Biochemist: Which surface of the target, the cupin 2 conserved barrel domain protein from Aminomonas paucivorans, does this nanobody cover?

Structural biologist: A patch of short strands and proline-bearing loops, together with the end of the chain. Every structure and binding effect here is computed, not measured.

Biochemist: The target sequence is: MEDREPVVKRLKDLRCFTAPDGSHLAEVLHPHREELPGDGAFSLSWASVPPGGATLPHLLEGRTETYWYLEGSGAMTVGESRISVEAGTAVLVPPGTVQWVENPGPGTLAFLCLVSPPWTEESDRRA

The starting nanobody is: QVQLQESGGGLVQPGGSLRLSCAASGSTSGIIITGWYRQAPGKQREQVATITSDGIPYYADSVKGRFTISRDNAKNTVYLQMNSLKPEDTAVYYCNALIRRDRYSLAESWGQGTQVTVSS

Folding the sequences together gives this model.
């Protein structure tokens, strides 16, 4: 019987890149990119929006995206709703719903994105 | 293309007031965020105040309660009312706009700056 070891990720060790929607991203856990224990039900990424920046509008087909804000404050648009966000805020975005984030303030706006089922390039649509 | 023109800078005594204006021209319908940044000699440029297209303002801690940002949509102009000015507010003030150019790209535009000097 094979023992399961924990998977440990540290943000400082992750490769960060700029996504097509303009945010800075690091993939933290993705069951299609690496062998992970568990049922492969979600992907997890870290994202940030620099001061005075924003993301491009997009939606995910067939995926629920949950944001957990870690740092900073700003405004998030989900469909017709406009939401103030700050560290400790969770926002669940239903599948197929247009979303974007604005960071009008002076600090970095940073958050986690949990996507279930796991994010794929094919699911990510510009709006 | 968006062009930004600042005005309203000048010399003022400590405790005084100034009102900066940033007039936007060109393809202004894509502007998402407009704001003011400042740079003193030998220092890094810092955000002072910003305002979203739907009118939500944000301020640096150093200016909260003294500065007010506002917008006039009919004139495509953003204002920075600066009250209770201090020598530490001396800087070149730059207007900046973040623009959604199309569904696939964002762009920035910067003004040329206006000098604010607070001195007795």
């Amino acid at each position: 019987m094979e023992d399961r070891e924990p998977v440990v990720k540290r943000l400082k060790d992750l490769r960060c890149f700029t996504a097509p929607d303009g945010s800075h991203l690091a993939e933290v856990l993705h069951p299609h990119r690496e062998e992970l224990p568990g049922d492969g039900a979600f992907s997890l990424s870290w994202a940030s929006v620099p001061p005075g920046g924003a993301t491009l509008p997009h939606l995910l087909e067939g995926r629920t995206e949950t944001y957990w804000y870690l740092e900073g404050s700003g405004a998030m648009t989900v469909g017709e709703s406009r939401i103030s966000v700050e560290a400790g805020t969770a926002v669940l975005v239903p599948p197929g719903t247009v979303q974007w984030v604005e960071n009008p303030g002076p600090g970095t706006l940073a958050f986690l994105c949990l996507v279930s089922p796991p994010w794929t390039e094919e699911s990510d649509r510009r709006a | 293309q968006v062009q930004l023109q600042e005005s309203g800078g000048g010399l003022v005594q400590p405790g005084g007031s100034l009102r900066l204006s940033c007039a936007a021209s060109g393809s202004t319908s894509g502007i998402i965020i407009t704001g003011w940044y400042r740079q003193a000699p030998g220092k890094q440029r810092e955000q002072v105040a910003t305002i979203t297209s739907d009118g939500i303002p944000y301020y640096a801690d150093s200016v909260k309660g003294r500065f007010t940002i506002s917008r006039d949509n009919a004139k495509n102009t953003v204002y920075l009312q600066m009250n209770s000015l201090k020598p530490e507010d001396t800087a070149v003030y730059y207007c900046n706009a973040l623009i959604r150019r199309d569904r696939y790209s964002l762009a920035e535009s910067w003004g040329q700056g206006t000098q604010v000097t607070v001195s007795s």

Numbering is sequential along each chain, with no antibody scheme, and substitutions are always in the binder. Does L98R with Y104F weaken the interaction?

Structural biologist: Yes, the predicted interaction is far weaker. In CDR3, L98 rests on the target's G53 and A54, and Y104 on its R126. The variant has no reliable pose. A charge may suit that small nonpolar patch poorly, but the two effects cannot be separated.

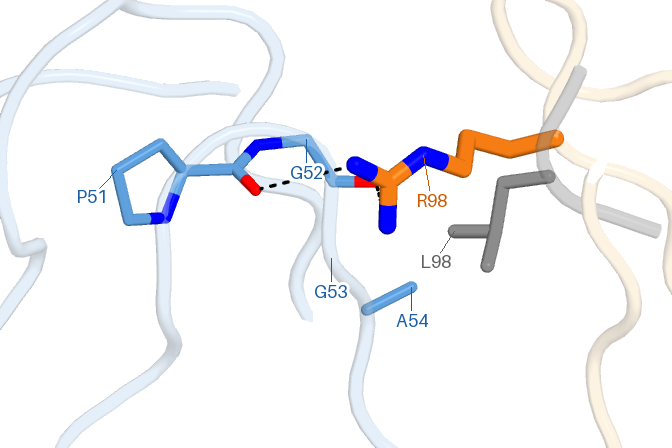
L98R near target G53 and A54, with the old side chain gray, the new one orange and target residues blue. These views use one predicted model apiece and draw its polar contacts as dashes; only those that persist from model to model count as bonds in the text.

Biochemist: Would Y58W with R100Q make a stronger or a weaker candidate?

Structural biologist: Much weaker, the prediction suggests. Y58 in CDR2 lies against target P104 and G105, and R100 in CDR3 against target P57. With a bulkier ring and one less charge, no convincing complex emerges, and either change could be responsible.

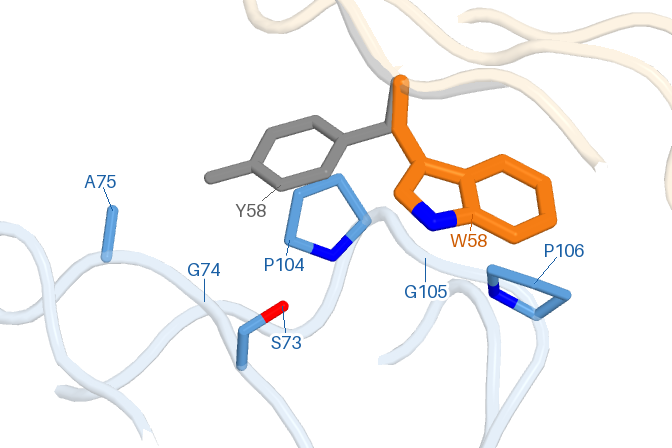
Y58W laid onto the starting pose, near target G74, P104 and G105.

Biochemist: Consider I33L with L106I. Does that raise, lower or preserve binding?

Structural biologist: It lowers predicted binding sharply. I33 in CDR1 touches target P104, and L106 in CDR3 touches target A54 and L56. Both substitutions only move a branch point, yet the pose becomes uncertain. The contacts do not explain so large a loss.

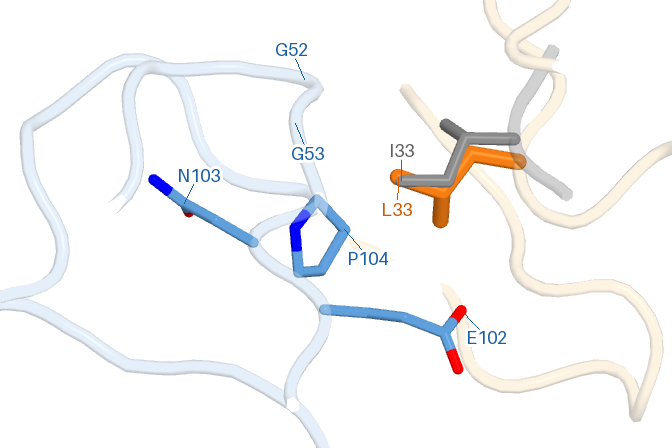
I33L near target E102, N103 and P104.

Biochemist: Does Y58N alone reduce the binder's hold?

Structural biologist: Yes, the modelled hold is greatly reduced, with no dependable pose. Asparagine probably cannot replace the broad ring that covers target P104 and G105. Proline and glycine both make good surfaces for an aromatic face.

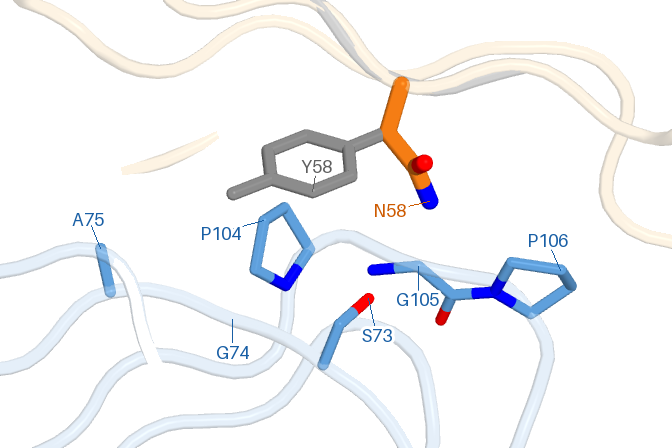
Y58N laid onto the starting pose, near target G74, P104 and G105.

Biochemist: If L98Y with L106A were built, would it beat the current lead?

Structural biologist: Probably not; it is predicted to fall far short. Both leucines meet target A54, and the variant cannot be placed with confidence. Enlarging one and trimming the other may spoil their shared fit.

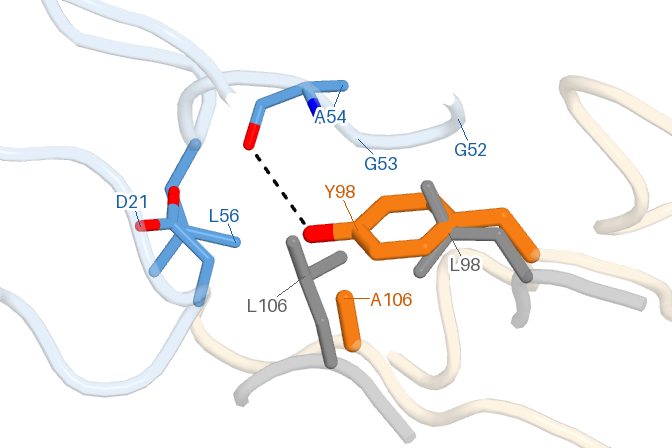
L98Y and L106A near target G53, A54 and L56.

Biochemist: Does D54F with Y104F weaken the interaction?

Structural biologist: Yes, severely in the model, which finds no trustworthy pose. The binder's D54 in CDR2 forms a salt bridge with target R82, which phenylalanine cannot do. That is a plausible cause, but Y104F also removes a hydroxyl beside target R126.

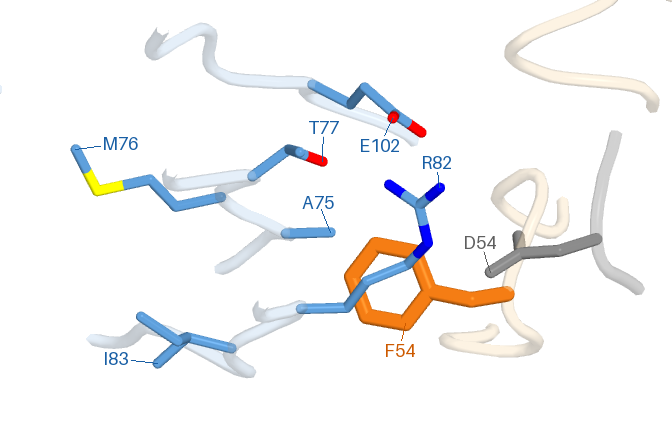
D54F near target R82 and E102.

Biochemist: Would T50N be a stronger or a weaker candidate?

Structural biologist: Stronger, by the prediction, so it becomes the current lead. In CDR2, N50 touches target P104 and hydrogen-bonds to its backbone, as T50 does. Elsewhere, binder R100 gains a hydrogen bond to the backbone of target A127, while binder D54 loses its packing on target R82. The amide may seat the binder a little differently, though the local contacts show no clear reason for the gain.

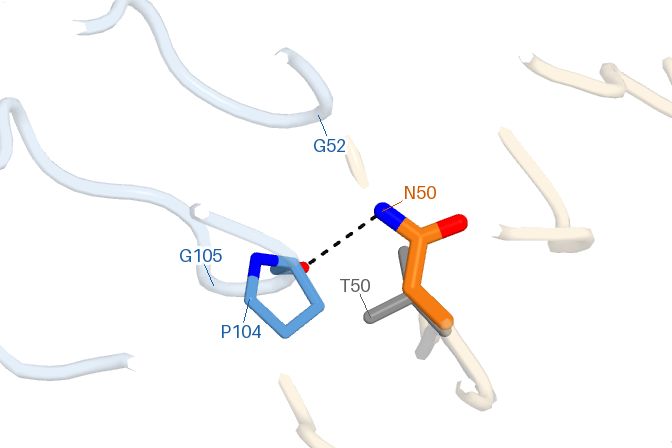
T50N near target G52, P104 and G105.

Biochemist: Consider R103P, in CDR3. Does it raise, lower or preserve binding?

Structural biologist: It preserves predicted binding, and the lead stays as it is. R103 touches target A127 and hydrogen-bonds to the backbone of target R126. Proline keeps only the A127 contact, and binder R100 loses its bond to A127. Those two hydrogen bonds seem dispensable.

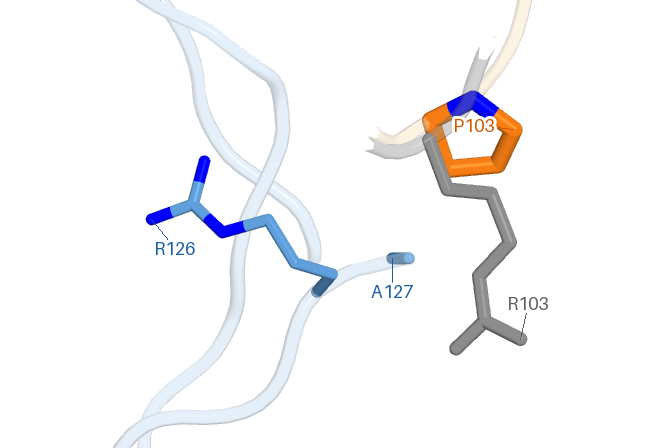
R103P near target R126 and A127.

Biochemist: Does R103M with Y104D loosen the hold?

Structural biologist: No, the computed hold becomes firmer, and both are carried forward. M103 still touches target A127, with the same two hydrogen bonds lost. D104 replaces tyrosine's packing on target R126 with a salt bridge. Removing a positive charge and adding a negative one plausibly suits that arginine, though neither substitution can take sole credit.

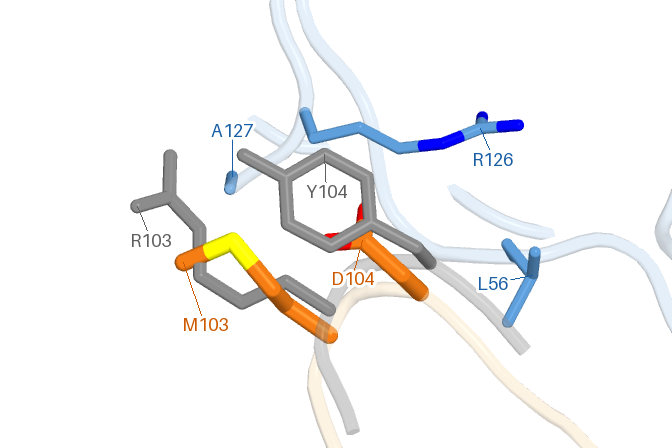
R103M and Y104D near target L56, R126 and A127.

Biochemist: If Y58N were built on this lead, would it come out ahead?

Structural biologist: Probably not; the prediction puts it far behind. Y58 now also touches target G74 and hydrogen-bonds to its backbone, besides covering target P104 and G105. Asparagine is presumably too short to span them, and no credible pose remains.

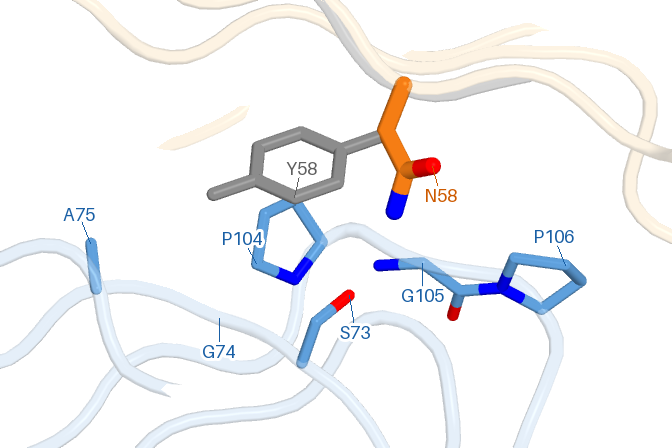
Y58N laid onto the lead's pose, near target G74, P104 and G105.

Biochemist: Does N50W weaken the interaction?

Structural biologist: Yes, the modelled interaction is far weaker, and the binder has no settled placement. Threonine and asparagine both hydrogen-bond to the backbone of target P104 from here, so I infer a tight polar site with little room for an indole.

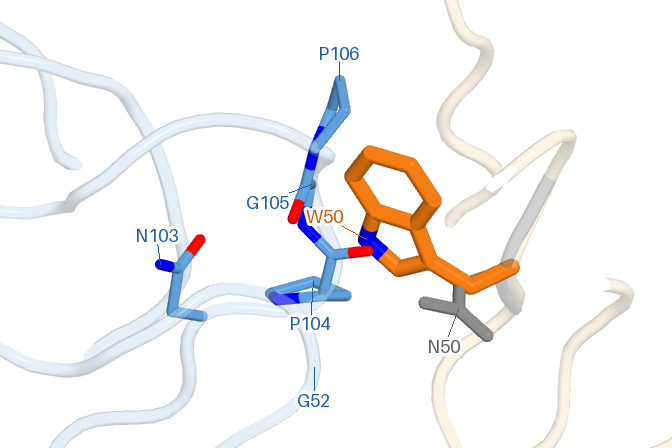
N50W laid onto the lead's pose, near target P104, G105 and P106.

Biochemist: Would D104G with S105Y be stronger or weaker?

Structural biologist: Far weaker, it seems from the model, with no reliable pose. Glycine cannot keep D104's salt bridge to target R126 and may loosen CDR3. Tyrosine adds bulk where S105 only grazes target L56. Either could do the damage.

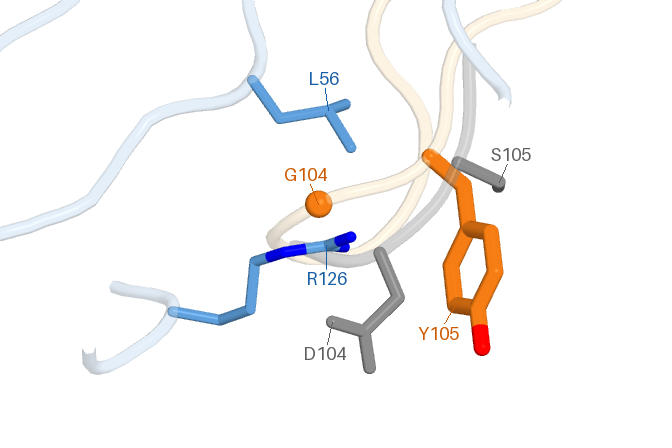
D104G and S105Y near target L56 and R126.

Biochemist: Consider L106N. Does it raise, lower or preserve binding?

Structural biologist: It raises predicted binding and joins the lead. The leucine sits against target D21, A54 and L56, and asparagine trades that packing for a hydrogen bond to the A54 backbone. An available backbone group beside an acidic residue may suit an amide better than a hydrocarbon.

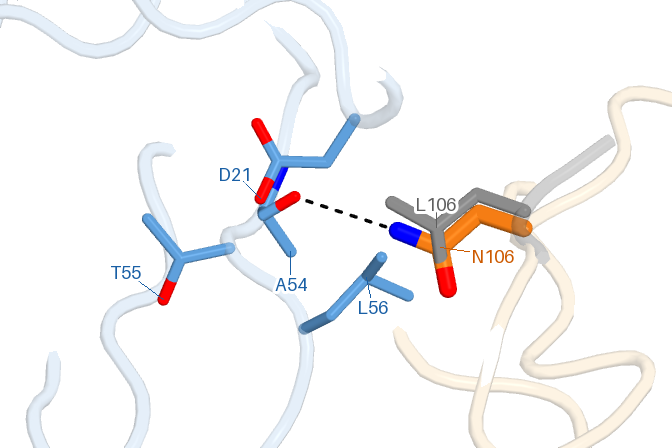
L106N near target D21, A54 and L56.

Biochemist: Does L98F with D104Y reduce the hold?

Structural biologist: Yes, the computed hold is much reduced. F98 meets target G53 and A54, just as leucine does. In this lead D104 only brushes target L56 and R126, whereas Y104 packs against R126. The contacts alone do not account for the drop.

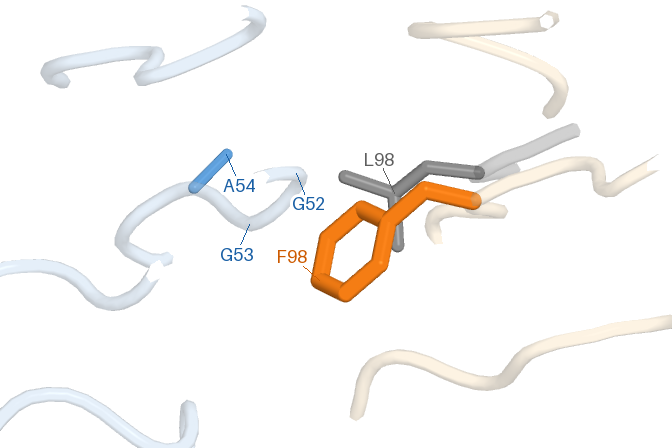
L98F near target G52, G53 and A54.

Biochemist: If Y58N were built with N106 in place, would it beat the current lead?

Structural biologist: Probably not; it is again expected to fall far short, without a convincing pose. The new hydrogen bond in CDR3 apparently cannot make up for losing tyrosine's contacts with target G74, P104 and G105.

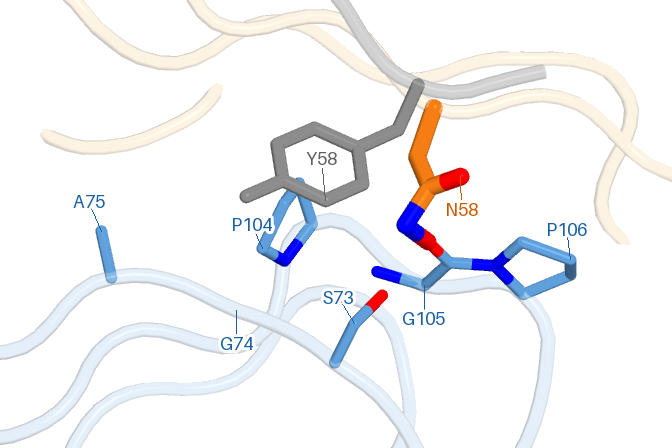
Y58N near target G74, P104 and G105.

Biochemist: Does L98F alone weaken the interaction?

Structural biologist: Yes, it weakens the predicted interaction, though less than when paired with D104Y, which suggests that tyrosine adds its own cost in that round. F98 keeps the contacts with target G53 and A54, but binder I32 loses touch with target E102. The larger ring may nudge CDR1 away.

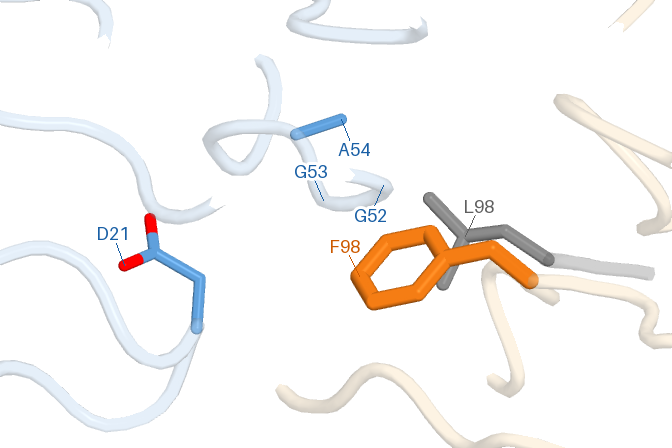
L98F near target D21, G53 and A54.

Biochemist: Which design is best overall?

Structural biologist: The one carrying T50N, R103M, Y104D and L106N. It is predicted to bind far better than the start, with a confidently modelled interface.

Its sequence is: QVQLQESGGGLVQPGGSLRLSCAASGSTSGIIITGWYRQAPGKQREQVANITSDGIPYYADSVKGRFTISRDNAKNTVYLQMNSLKPEDTAVYYCNALIRRDMDSNAESWGQGTQVTVSS

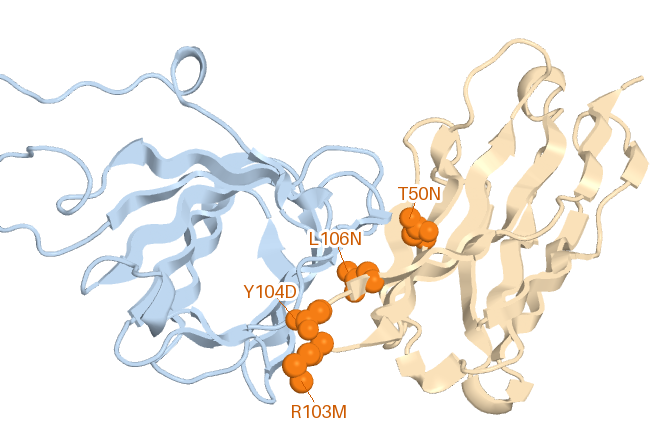
The whole final complex, with the target pale blue, the binder pale orange and side chains that differ from the start as orange spheres.

Biochemist: So what does this target want from a binder?

Structural biologist: The predictions favor a close fit around the target's P104 to P106 loop. The binder supplies tyrosine at 58 for ring packing and a bond to the target's G74 backbone, and a compact amide at 50. Its I33, T52 and framework Q47 complete that cluster. Along target G53 to P57, they favor leucine at binder position 98 and asparagine at 106, with R100 touching target P57 and bonding to the T55 backbone.

At the edges, binder I32 meets target E102, and binder D54 pairs with target R82. Near target R126, methionine at 103 with aspartate at 104 is favored, although that salt bridge does not persist in the final model.

The substitutions to avoid are asparagine at 58, tryptophan at 50 and phenylalanine at 98, each of which lowers predicted binding on its own. The other losses come in pairs, so they are weaker evidence against any one residue.